# Designs of an antibody Fv against an actinomycete copper chaperone

The most distinctive residue of this site is R54, a positively charged side chain on the target with acidic E51 and D56 nearby. A binder here has to satisfy that charge while also covering a helix face rich in small polar residues (S46, S47, T49, S50, S53). H43 and V45 lie at one edge of the site, and a strand from S59 to D62 lies at another.

The target is a copper chaperone from Actinomycetes, and the binder is an antibody Fv with a heavy chain (HC) and a light chain (LC). The structures and the outcomes are all computed, not measured, so real experiments could show different binding effects.

Target sequence: MCNACSCGTADTATTETTSETTTDPFAAAETAVFSVTGMTCGHCVSSVTSEVSRIDGVSAVDVDLASGSVTVTSERPVGRDVVRAAVEEAGYQLVDA

Starting design: VH: EVQLVESGGGLVQPGGSLRLSCAASGFTSSNDWSHWVRQAPGKGLEWVASIYPSSGYTSYADSVKGRFTISADTSKNTAYLQMNSLRAEDTAVYYCARLVFVRPSSSGRRGQVFYWGQGTLVTVSS VL: DIQMTQSPSSLSASVGDRVTITCRASQSIGNDLAWYQQKPGKAPKLLIYSASILQSGVPSRFSGSRSGTDFTLTISSLQPEDFATYYCQQNKFADDLTFGQGTKVEIK

This is the structural model for those sequences.
């Protein structure tokens, strides 16, 4: 829901989702990178960070507007369908693999 | 335990400038949304500005656009509010806040919680 | 640009009374509403987040509920320490936060 922001037309995103998993018993965080189309303004940042951060187990969300990348840090791997639902609730679309 | 400490408030004449600081400690991330909220004497709470440090995105209330600048130094876990062209109506206690997501004990979805600083008083008077 | 309409602006009540404070959002915010208590000279204190979830350490006499865009804070049996000003806040959009006007709860 990119209301009141002047979002430009985004090019097709081609970035694949990758996950890096650590086996360090002391480490409690997982990271995954997702590609989201349509994020061209800061109101989009607010919407996506808010919805993705509400996912159980998520500890940090970093958005790179230039690439359309959303980096999710979590206690355990977060399902792609869960992330898609959050991104769609924010008004944007997760790029399929 | 998390803590936010504001500093930099004081007495300034109309047209002057002040810079407020908000030092954060105990948070697990330096990239959380950071905010300034103010409260004029006897009045309600008014959002002033927000920053999302990882993207550099900022937003401002209409009442302060063009005069105030929010910034952050993630290496110091500190947010700032540069206030220029101050007016009498800017007189308020300025609170910094940080948005934190918490897990409710009975839910799988995290909630959003502001942590507040103690506030710093800015008085704009001749 | 979400407006939060809070009512009443003030009320008088006795210890033991049930107190109800309402907020209405100008558009849908889901459950992204918080309630705060503020005493003079202090920062606001979180009572309820996500419309209905009680913050840790807050007495169970406080509760929050939602019906569409209407939100309610209830104090089931008012105590002497509950005389304060209460605010609602929408935080659906972190870049455009808005607060209700506040409700001052005074001793009758």
């Amino acid at each position: 829901m990119c209301n009141a922001c002047s979002c430009g037309t985004a090019d097709t995103a081609t970035t694949e989702t990758t996950s890096e998993t650590t086996t360090d018993p002391f480490a409690a965080a997982e990271t995954a990178v997702f590609s989201v189309t349509g994020m061209t303004c800061g109101h989009c940042v607010s919407s996506v960070t808010s919805e993705v951060s509400r996912i159980d187990g998520v500890s940090a969300v970093d958005v790179d507007l230039a690439s359309g990348s959303v980096t999710v840090t979590s206690e355990r791997p977060v399902g792609r369908d869960v992330v898609r639902a959050a991104v769609e609730e924010a008004g944007y679309q997760l790029v399929d693999a | 335990e998390v803590q936010l400490v504001e500093s930099g408030g004081g007495l300034v004449q109309p047209g002057g400038s002040l810079r407020l600081s908000c030092a954060a400690s105990g948070f697990t991330s330096s990239n959380d949304w950071s905010h300034w909220v103010r409260q004029a004497p006897g009045k309600g709470l008014e959002w002033v500005a927000s920053i999302y440090p990882s993207s550099g995105y900022t937003s401002y209330a209409d009442s302060v656009k063009g005069r105030f600048t929010i910034s952050a130094d993630t290496s110091k876990n500190t947010a700032y509010l540069q206030m220029n062209s101050l007016r009498a109506e800017d007189t308020a206690v300025y609170y910094c806040a940080r948005l934190v997501f918490v897990r409710p004990s009975s839910s799988g979805r995290r909630g959003q919680v502001f942590y507040w600083g103690q506030g710093t008083l800015v008085t704009v008077s001749s | 640009d979400i407006q939060m309409t809070q009512s009443p602006s003030s009320l008088s009540a006795s210890v033991g009374d049930r107190v109800t404070i309402t907020c209405r959002a100008s558009q849908s915010i889901g459950n992204d509403l918080a309630w705060y208590q503020q005493k003079p000279g202090k920062a606001p204190k979180l009572l309820i987040y996500s419309a209905s979830i009680l913050q840790s350490g807050v007495p169970s006499r406080f509760s929050g509920s939602r019906s569409g865009t209407d939100f309610t804070l209830t104090i089931s049996s008012l105590q002497p320490e509950d005389f304060a000003t209460y605010y609602c806040q929408q935080n659906k959009f972190a870049d455009d936060l808005t607060f209700g006007q506040g409700t001052k709860v005074e001793i009758k």

Residues are numbered sequentially along each chain. In the starting model, LC D32 forms a salt bridge with target R54, and HC R109 forms one with target E51. HC W33 and HC Y52 cover the helix around target V45 and T49. Each design below is compared with the working design, which at first is the starting design.

## 1. HC Y57S

HC Y57 sits in CDR-H2 and packs against target G42. This substitution replaces a large aromatic side chain with a small polar one.

The design is predicted to be harmless, scoring about level with the working design, which stays as it is. In the model, S57 rests against target V45 instead of G42, and HC F101 also reaches target R54. The tyrosine's bulk probably contributes little at this edge of the site.

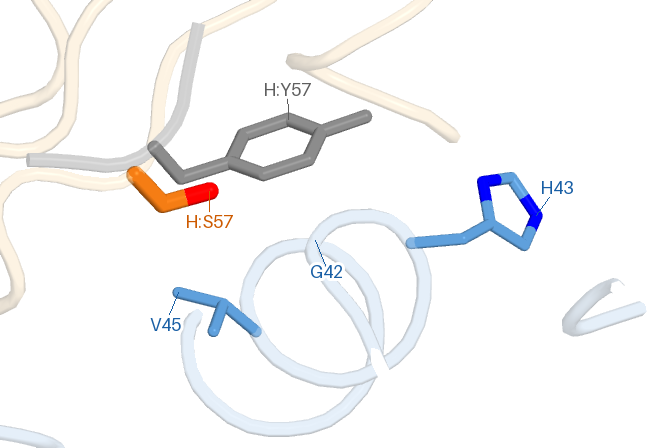
Close-up of HC Y57S with target G42, H43 and V45; the old side chain is gray, the new one orange and the target's residues blue. Throughout, dashed lines are the polar contacts of just the one model drawn; the discussion ignores those that don't recur across predictions.

## 2. HC Y52A + HC Q112Y

HC Y52, in CDR-H2, packs on target V45 and T49 and hydrogen-bonds to the backbone of V61. HC Q112, in CDR-H3, hydrogen-bonds to target S50. One substitution removes an aromatic side chain and the other adds one.

By the score, this design is inferior, and the working design is kept. The model does not settle on a trustworthy placement, so no new contacts can be read. Alanine can neither hydrogen-bond through its side chain nor cover much surface, which may explain part of the loss, but the pair cannot be separated here.

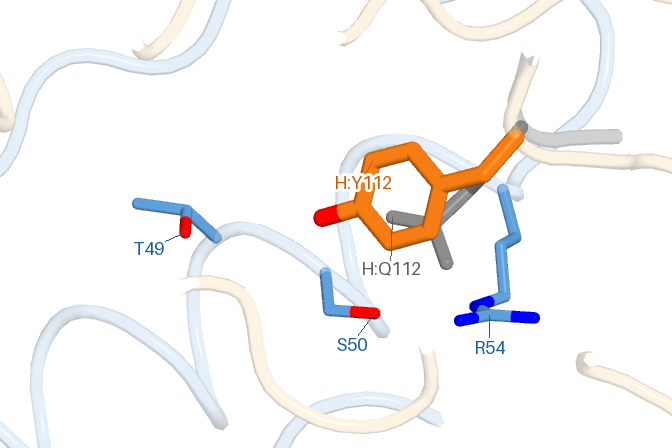
Close-up of HC Q112Y, laid onto the earlier design's pose, with target T49, S50 and R54.

## 3. HC G108S + LC D95E

HC G108, in CDR-H3, makes only marginal contact with target R54 and D56. LC D95, in CDR-L3, hydrogen-bonds to target H43 and S46 and packs on H43. Glutamate keeps the negative charge of aspartate on a longer side chain.

The result is a poorer predicted binder, and the working design does not change. The predicted pose is again too uncertain to show what replaces the old contacts. The extra length of glutamate may not suit the space beside H43 and S46, though G108S could also be responsible.

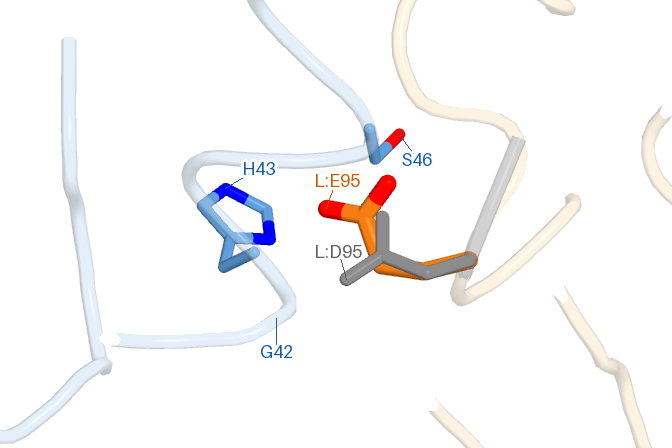
Close-up of LC D95E, laid onto the earlier design's pose, with target G42, H43 and S46.

## 4. HC G108A + LC F93N

HC G108 is again the residue that only grazes target R54 and D56. LC F93, in CDR-L3, packs on target H43. Asparagine is smaller than phenylalanine and polar.

The pair is predicted to be harmless, with no real change in score, and is not carried forward. N93 still packs on target H43, while A108 has no lasting contact with the target. Contact with H43 apparently does not depend on an aromatic ring at LC 93.

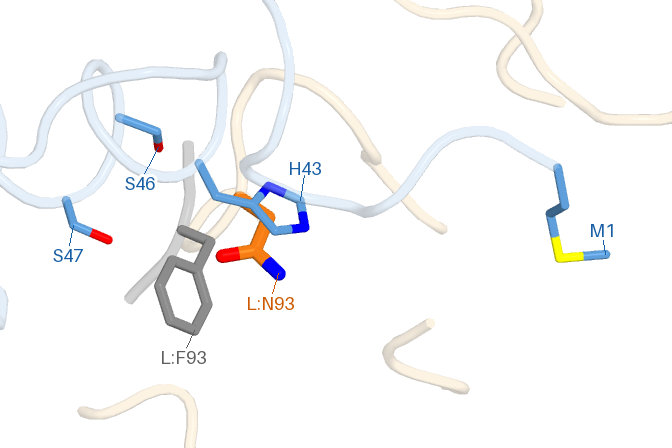
Close-up of LC F93N with target M1, H43, S46 and S47.

## 5. HC Y57H + HC G108P

Both positions have appeared before: HC Y57 packs on target G42, and HC G108 lies loosely near target R54 and D56. Histidine is a smaller ring than tyrosine, and proline stiffens the backbone.

This design ranks level with the working design, which remains in place. The binder shifts in the model. H57 now packs on target V45, and P108 has no steady contact. HC F101 gains target R54, HC R103 gains D56, and HC R110 hydrogen-bonds to the backbone of I55, while HC W33 and HC Y52 both lose V45. These gains and losses may roughly cancel.

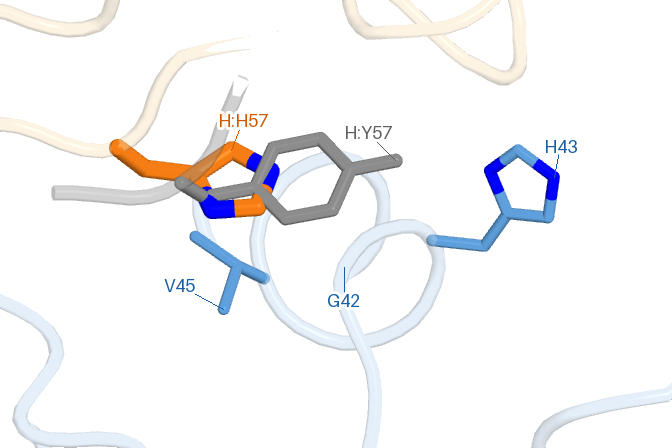
Close-up of HC Y57H with target G42, H43 and V45.

## 6. HC F101Y + LC F93Y

HC F101, in CDR-H3, packs on target S50 and S53, and LC F93 packs on target H43. Each substitution keeps the aromatic ring and adds a hydroxyl group.

By the score, the design is superior, and it becomes the working design. Y101 keeps its contacts with target S50 and S53 and adds R54. Y93 stays on H43, while HC Y57 no longer packs on G42. A ring with a polar group plausibly suits a surface of serines beside an arginine, but the gain belongs to the pair.

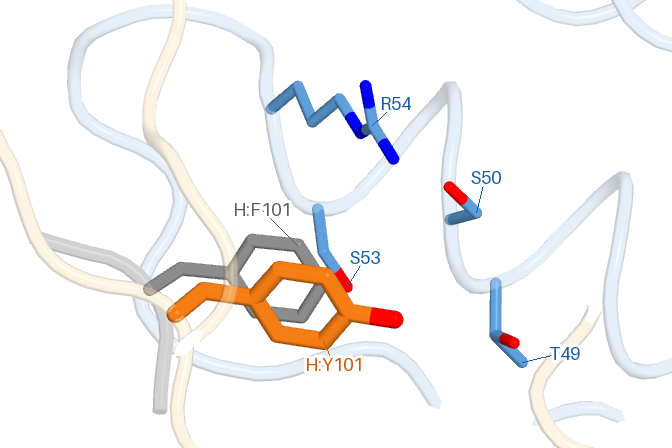
Close-up of HC F101Y with target T49, S50, S53 and R54.

## 7. LC D95S

In the working design, LC D95 hydrogen-bonds to target H43 and S46 and packs on both. Serine is smaller and carries no charge.

The substitution is predicted to be helpful, and the working design now carries S95. Its hydrogen bond to target S46 remains, while the one to H43 is gone. HC R110 gains a backbone hydrogen bond to target R54 and packs on D56, and HC G108 forms a backbone-to-backbone hydrogen bond with D56. HC W33 loses its packing on V45 and its hydrogen bond to T49. A small polar side chain probably fits here without needing the charge.

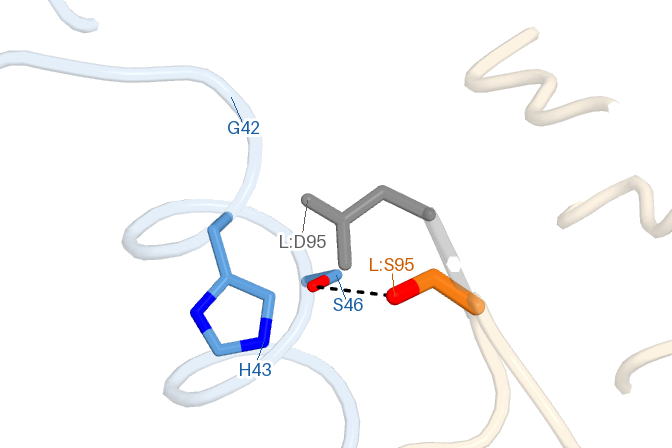
Close-up of LC D95S with target G42, H43 and S46.

## 8. HC S54G + HC Q112P

HC S54, in CDR-H2, has slight contact with target A60 and V61. HC Q112 now packs on target R54. Glycine removes a side chain, while proline replaces a flexible polar one with a rigid ring.

This is a much poorer predicted binder, so the working design stands. No reliable pose emerges, and the new contacts are unknown. The stiffness of proline in CDR-H3 is one possible cause, but this pair alone does not show which substitution matters.

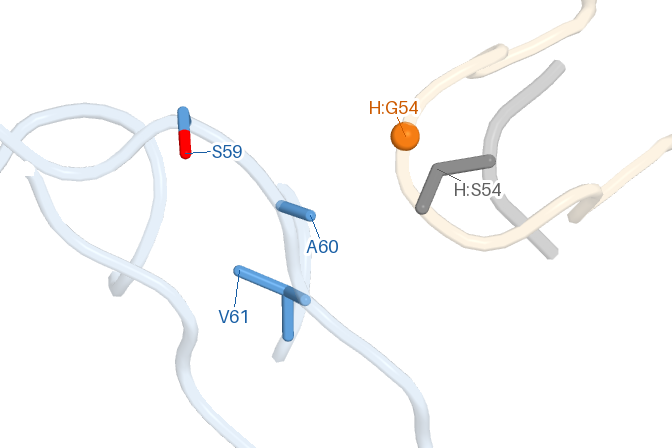
Close-up of HC S54G with target S59, A60 and V61.

## 9. HC Y101T + HC Q112W

HC Y101 packs on target S53 and R54, and HC Q112 packs on R54. Threonine keeps a hydroxyl group but loses the aromatic ring, while tryptophan adds a bulky one.

The design is predicted to be strongly harmful and is set aside. The model again offers no dependable placement. Losing the ring at HC 101 and adding bulk at HC 112 could each disturb the surface around target R54, and their effects are not separated.

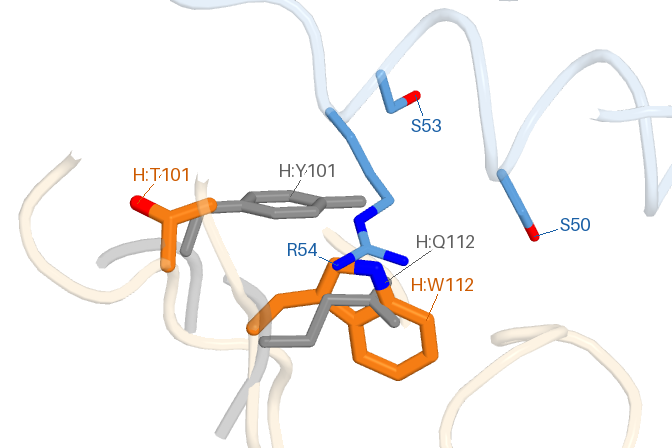
Close-up of HC Y101T and HC Q112W, laid onto the earlier design's pose, with target S50, S53 and R54.

## 10. LC A94N

LC A94, in CDR-L3, has only a glancing contact with target S50. Asparagine brings a polar side chain to the same place.

This is a better predicted binder, and N94 enters the working design. It hydrogen-bonds to target S50, while HC Y52 gains packing on S53 and HC S54 on A60. Pairing a polar side chain with a serine is the likely benefit, since alanine cannot make that bond through its side chain.

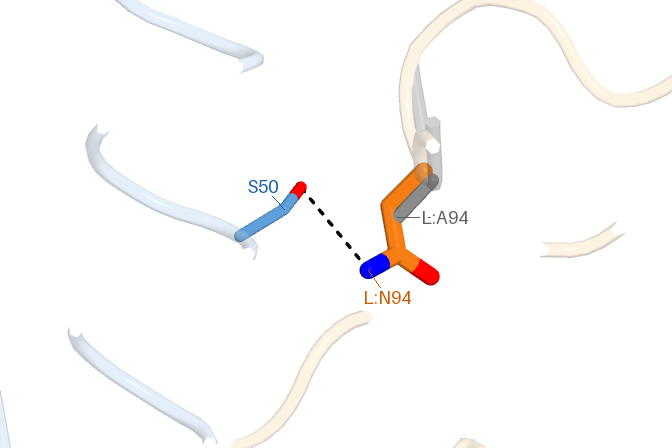
Close-up of LC A94N with target S50.

## 11. LC D32N

LC D32, in CDR-L1, forms a salt bridge with target R54, although it also lies near the like-charged E51. Asparagine is almost the same size but neutral.

By the score, the design is far inferior, and D32 stays in the working design. N32 still hydrogen-bonds to target R54, but the pose shifts. HC W33 gains packing on S46. HC Y52 loses S53 and V61, and HC R110 loses its side-chain hydrogen bond to the backbone of R54. With size nearly unchanged, the missing negative charge is the likeliest reason.

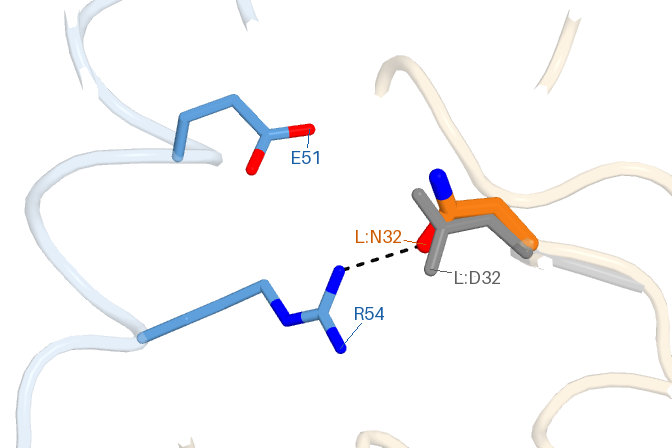
Close-up of LC D32N, with the old binder laid onto the new pose, and target E51 and R54.

## 12. HC P53L + HC S54G

HC P53, in CDR-H2, has no steady contact with the target, and its neighbor HC S54 packs on target A60. Leucine is more flexible than proline, and glycine more flexible than serine.

The pair is predicted to be helpful and is carried forward in the working design. L53 still makes no steady contact, and G54 only brushes target A60 and V61. Elsewhere, HC S30 gains a hydrogen bond to the backbone of S59, and HC N31 gains hydrogen bonds to both the side chain and the backbone of S53. HC Y52 loses packing on S53, HC Y101 loses a hydrogen bond to S53, and HC R110 loses one to the backbone of R54. The substituted residues' own contacts do not explain the gain; a more flexible loop may help indirectly.

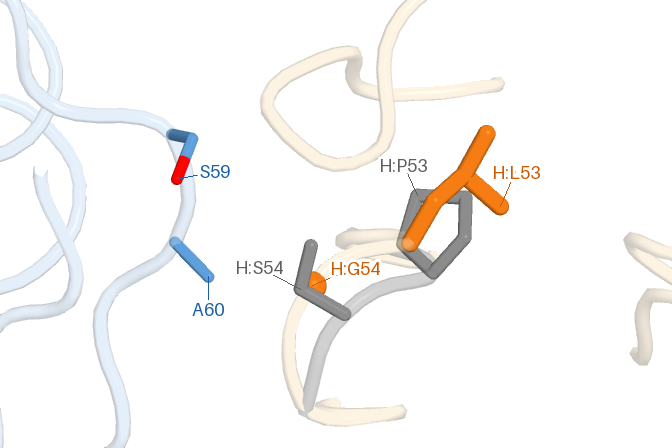
Close-up of HC S54G and HC P53L with target S59 and A60.

## 13. HC Q112P

HC Q112 packs on target R54 in the working design. Here proline replaces it alone.

The result is inferior by the score, and Q112 is retained. P112 still packs on target R54, but HC R110 loses its backbone hydrogen bond to that residue. Proline's rigidity may disturb the neighboring stretch of CDR-H3.

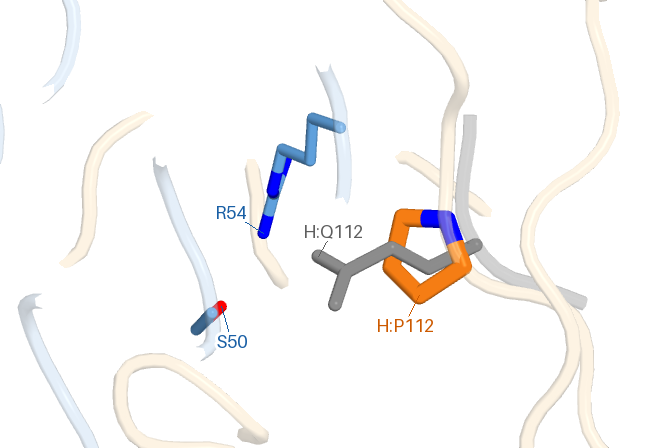
Close-up of HC Q112P with target S50 and R54.

## 14. HC S30T + HC Y52L

HC S30, in CDR-H1, hydrogen-bonds to the backbone of target S59. HC Y52 packs on target T49 and V61 and hydrogen-bonds to S53 and to the backbone of V61. Threonine is slightly larger than serine, while leucine is greasy and has no polar group.

This is a far poorer predicted binder, and the working design is unchanged. T30 makes only faint contact with target S59 and A60, and L52 packs on S46 and T49. The pose moves: HC W33 gains a hydrogen bond to S50 and LC K92 one to the backbone of E89, but HC N31 loses S53. Leucine cannot replace the tyrosine's hydrogen bonds, a plausible part of the loss, though S30T may contribute.

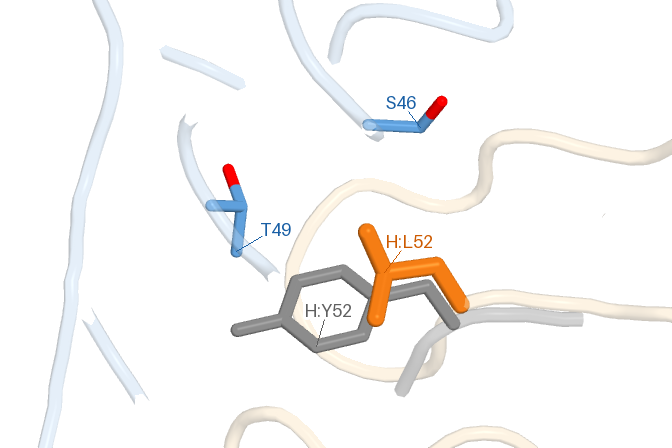
Close-up of HC Y52L, with the old binder laid onto the new pose, and target S46 and T49.

## 15. HC Y52N

HC Y52 has the same contacts as before, with target T49, S53 and V61. Asparagine is polar but much smaller and not aromatic.

The substitution is predicted to be very harmful, so Y52 is kept. N52 scarcely meets target T49, and HC N31 loses hydrogen bonds to the backbones of S53 and S59. Polarity alone does not seem enough here; the size of tyrosine probably matters too.

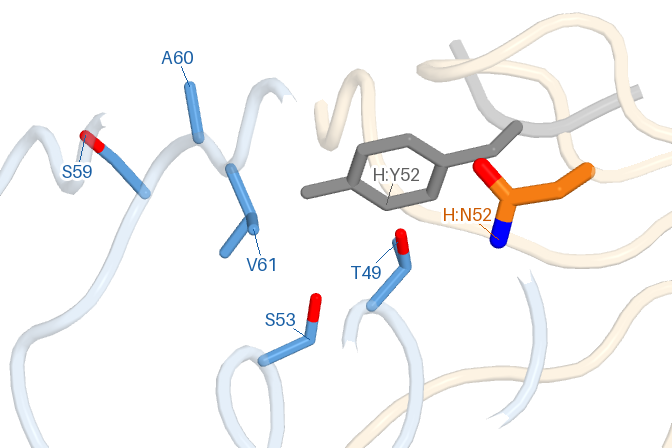
Close-up of HC Y52N with target T49, S53, S59, A60 and V61.

## The final design

The best design overall is the one reached with HC P53L + HC S54G. It also carries HC F101Y and LC F93Y, D95S and A94N, and it is far superior to the starting design by the score.

Final design: VH: EVQLVESGGGLVQPGGSLRLSCAASGFTSSNDWSHWVRQAPGKGLEWVASIYLGSGYTSYADSVKGRFTISADTSKNTAYLQMNSLRAEDTAVYYCARLVYVRPSSSGRRGQVFYWGQGTLVTVSS VL: DIQMTQSPSSLSASVGDRVTITCRASQSIGNDLAWYQQKPGKAPKLLIYSASILQSGVPSRFSGSRSGTDFTLTISSLQPEDFATYYCQQNKYNSDLTFGQGTKVEIK

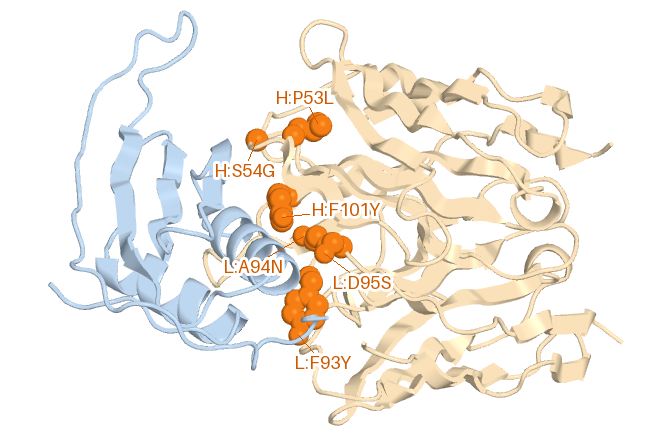
The whole final complex, with the target pale blue, the binder pale orange, and the side chains that differ from the start as orange spheres.

## What this target wants from a binder

The predictions favor a negative charge facing target R54. LC D32 supplies it, and its neutral near-twin is much worse. HC R109 and R103 pair with target E51 and D56 in the final model, and HC R110 bonds to the backbone around R54, but none of these arginines was varied.

HC 52 favors a large aromatic side chain that can also hydrogen-bond. Asparagine alone fails badly there, and alanine and leucine do poorly in pairs. At HC 101 tyrosine looks suitable, though both tests there involved a second substitution. HC 112 favors glutamine over proline; tyrosine and tryptophan were seen only in unfavorable pairs.

On the light chain, small polar side chains suit the serines: N94 for target S50 and S95 for S46. A longer acid at LC 95 is doubtful. LC 93 is more tolerant, and its tyrosine shares credit with HC Y101. HC 57 also tolerates change, while the benefit of L53 and G54 in HC belongs to the pair.

The things to avoid are neutralizing LC D32, shrinking HC Y52 and placing proline at HC 112.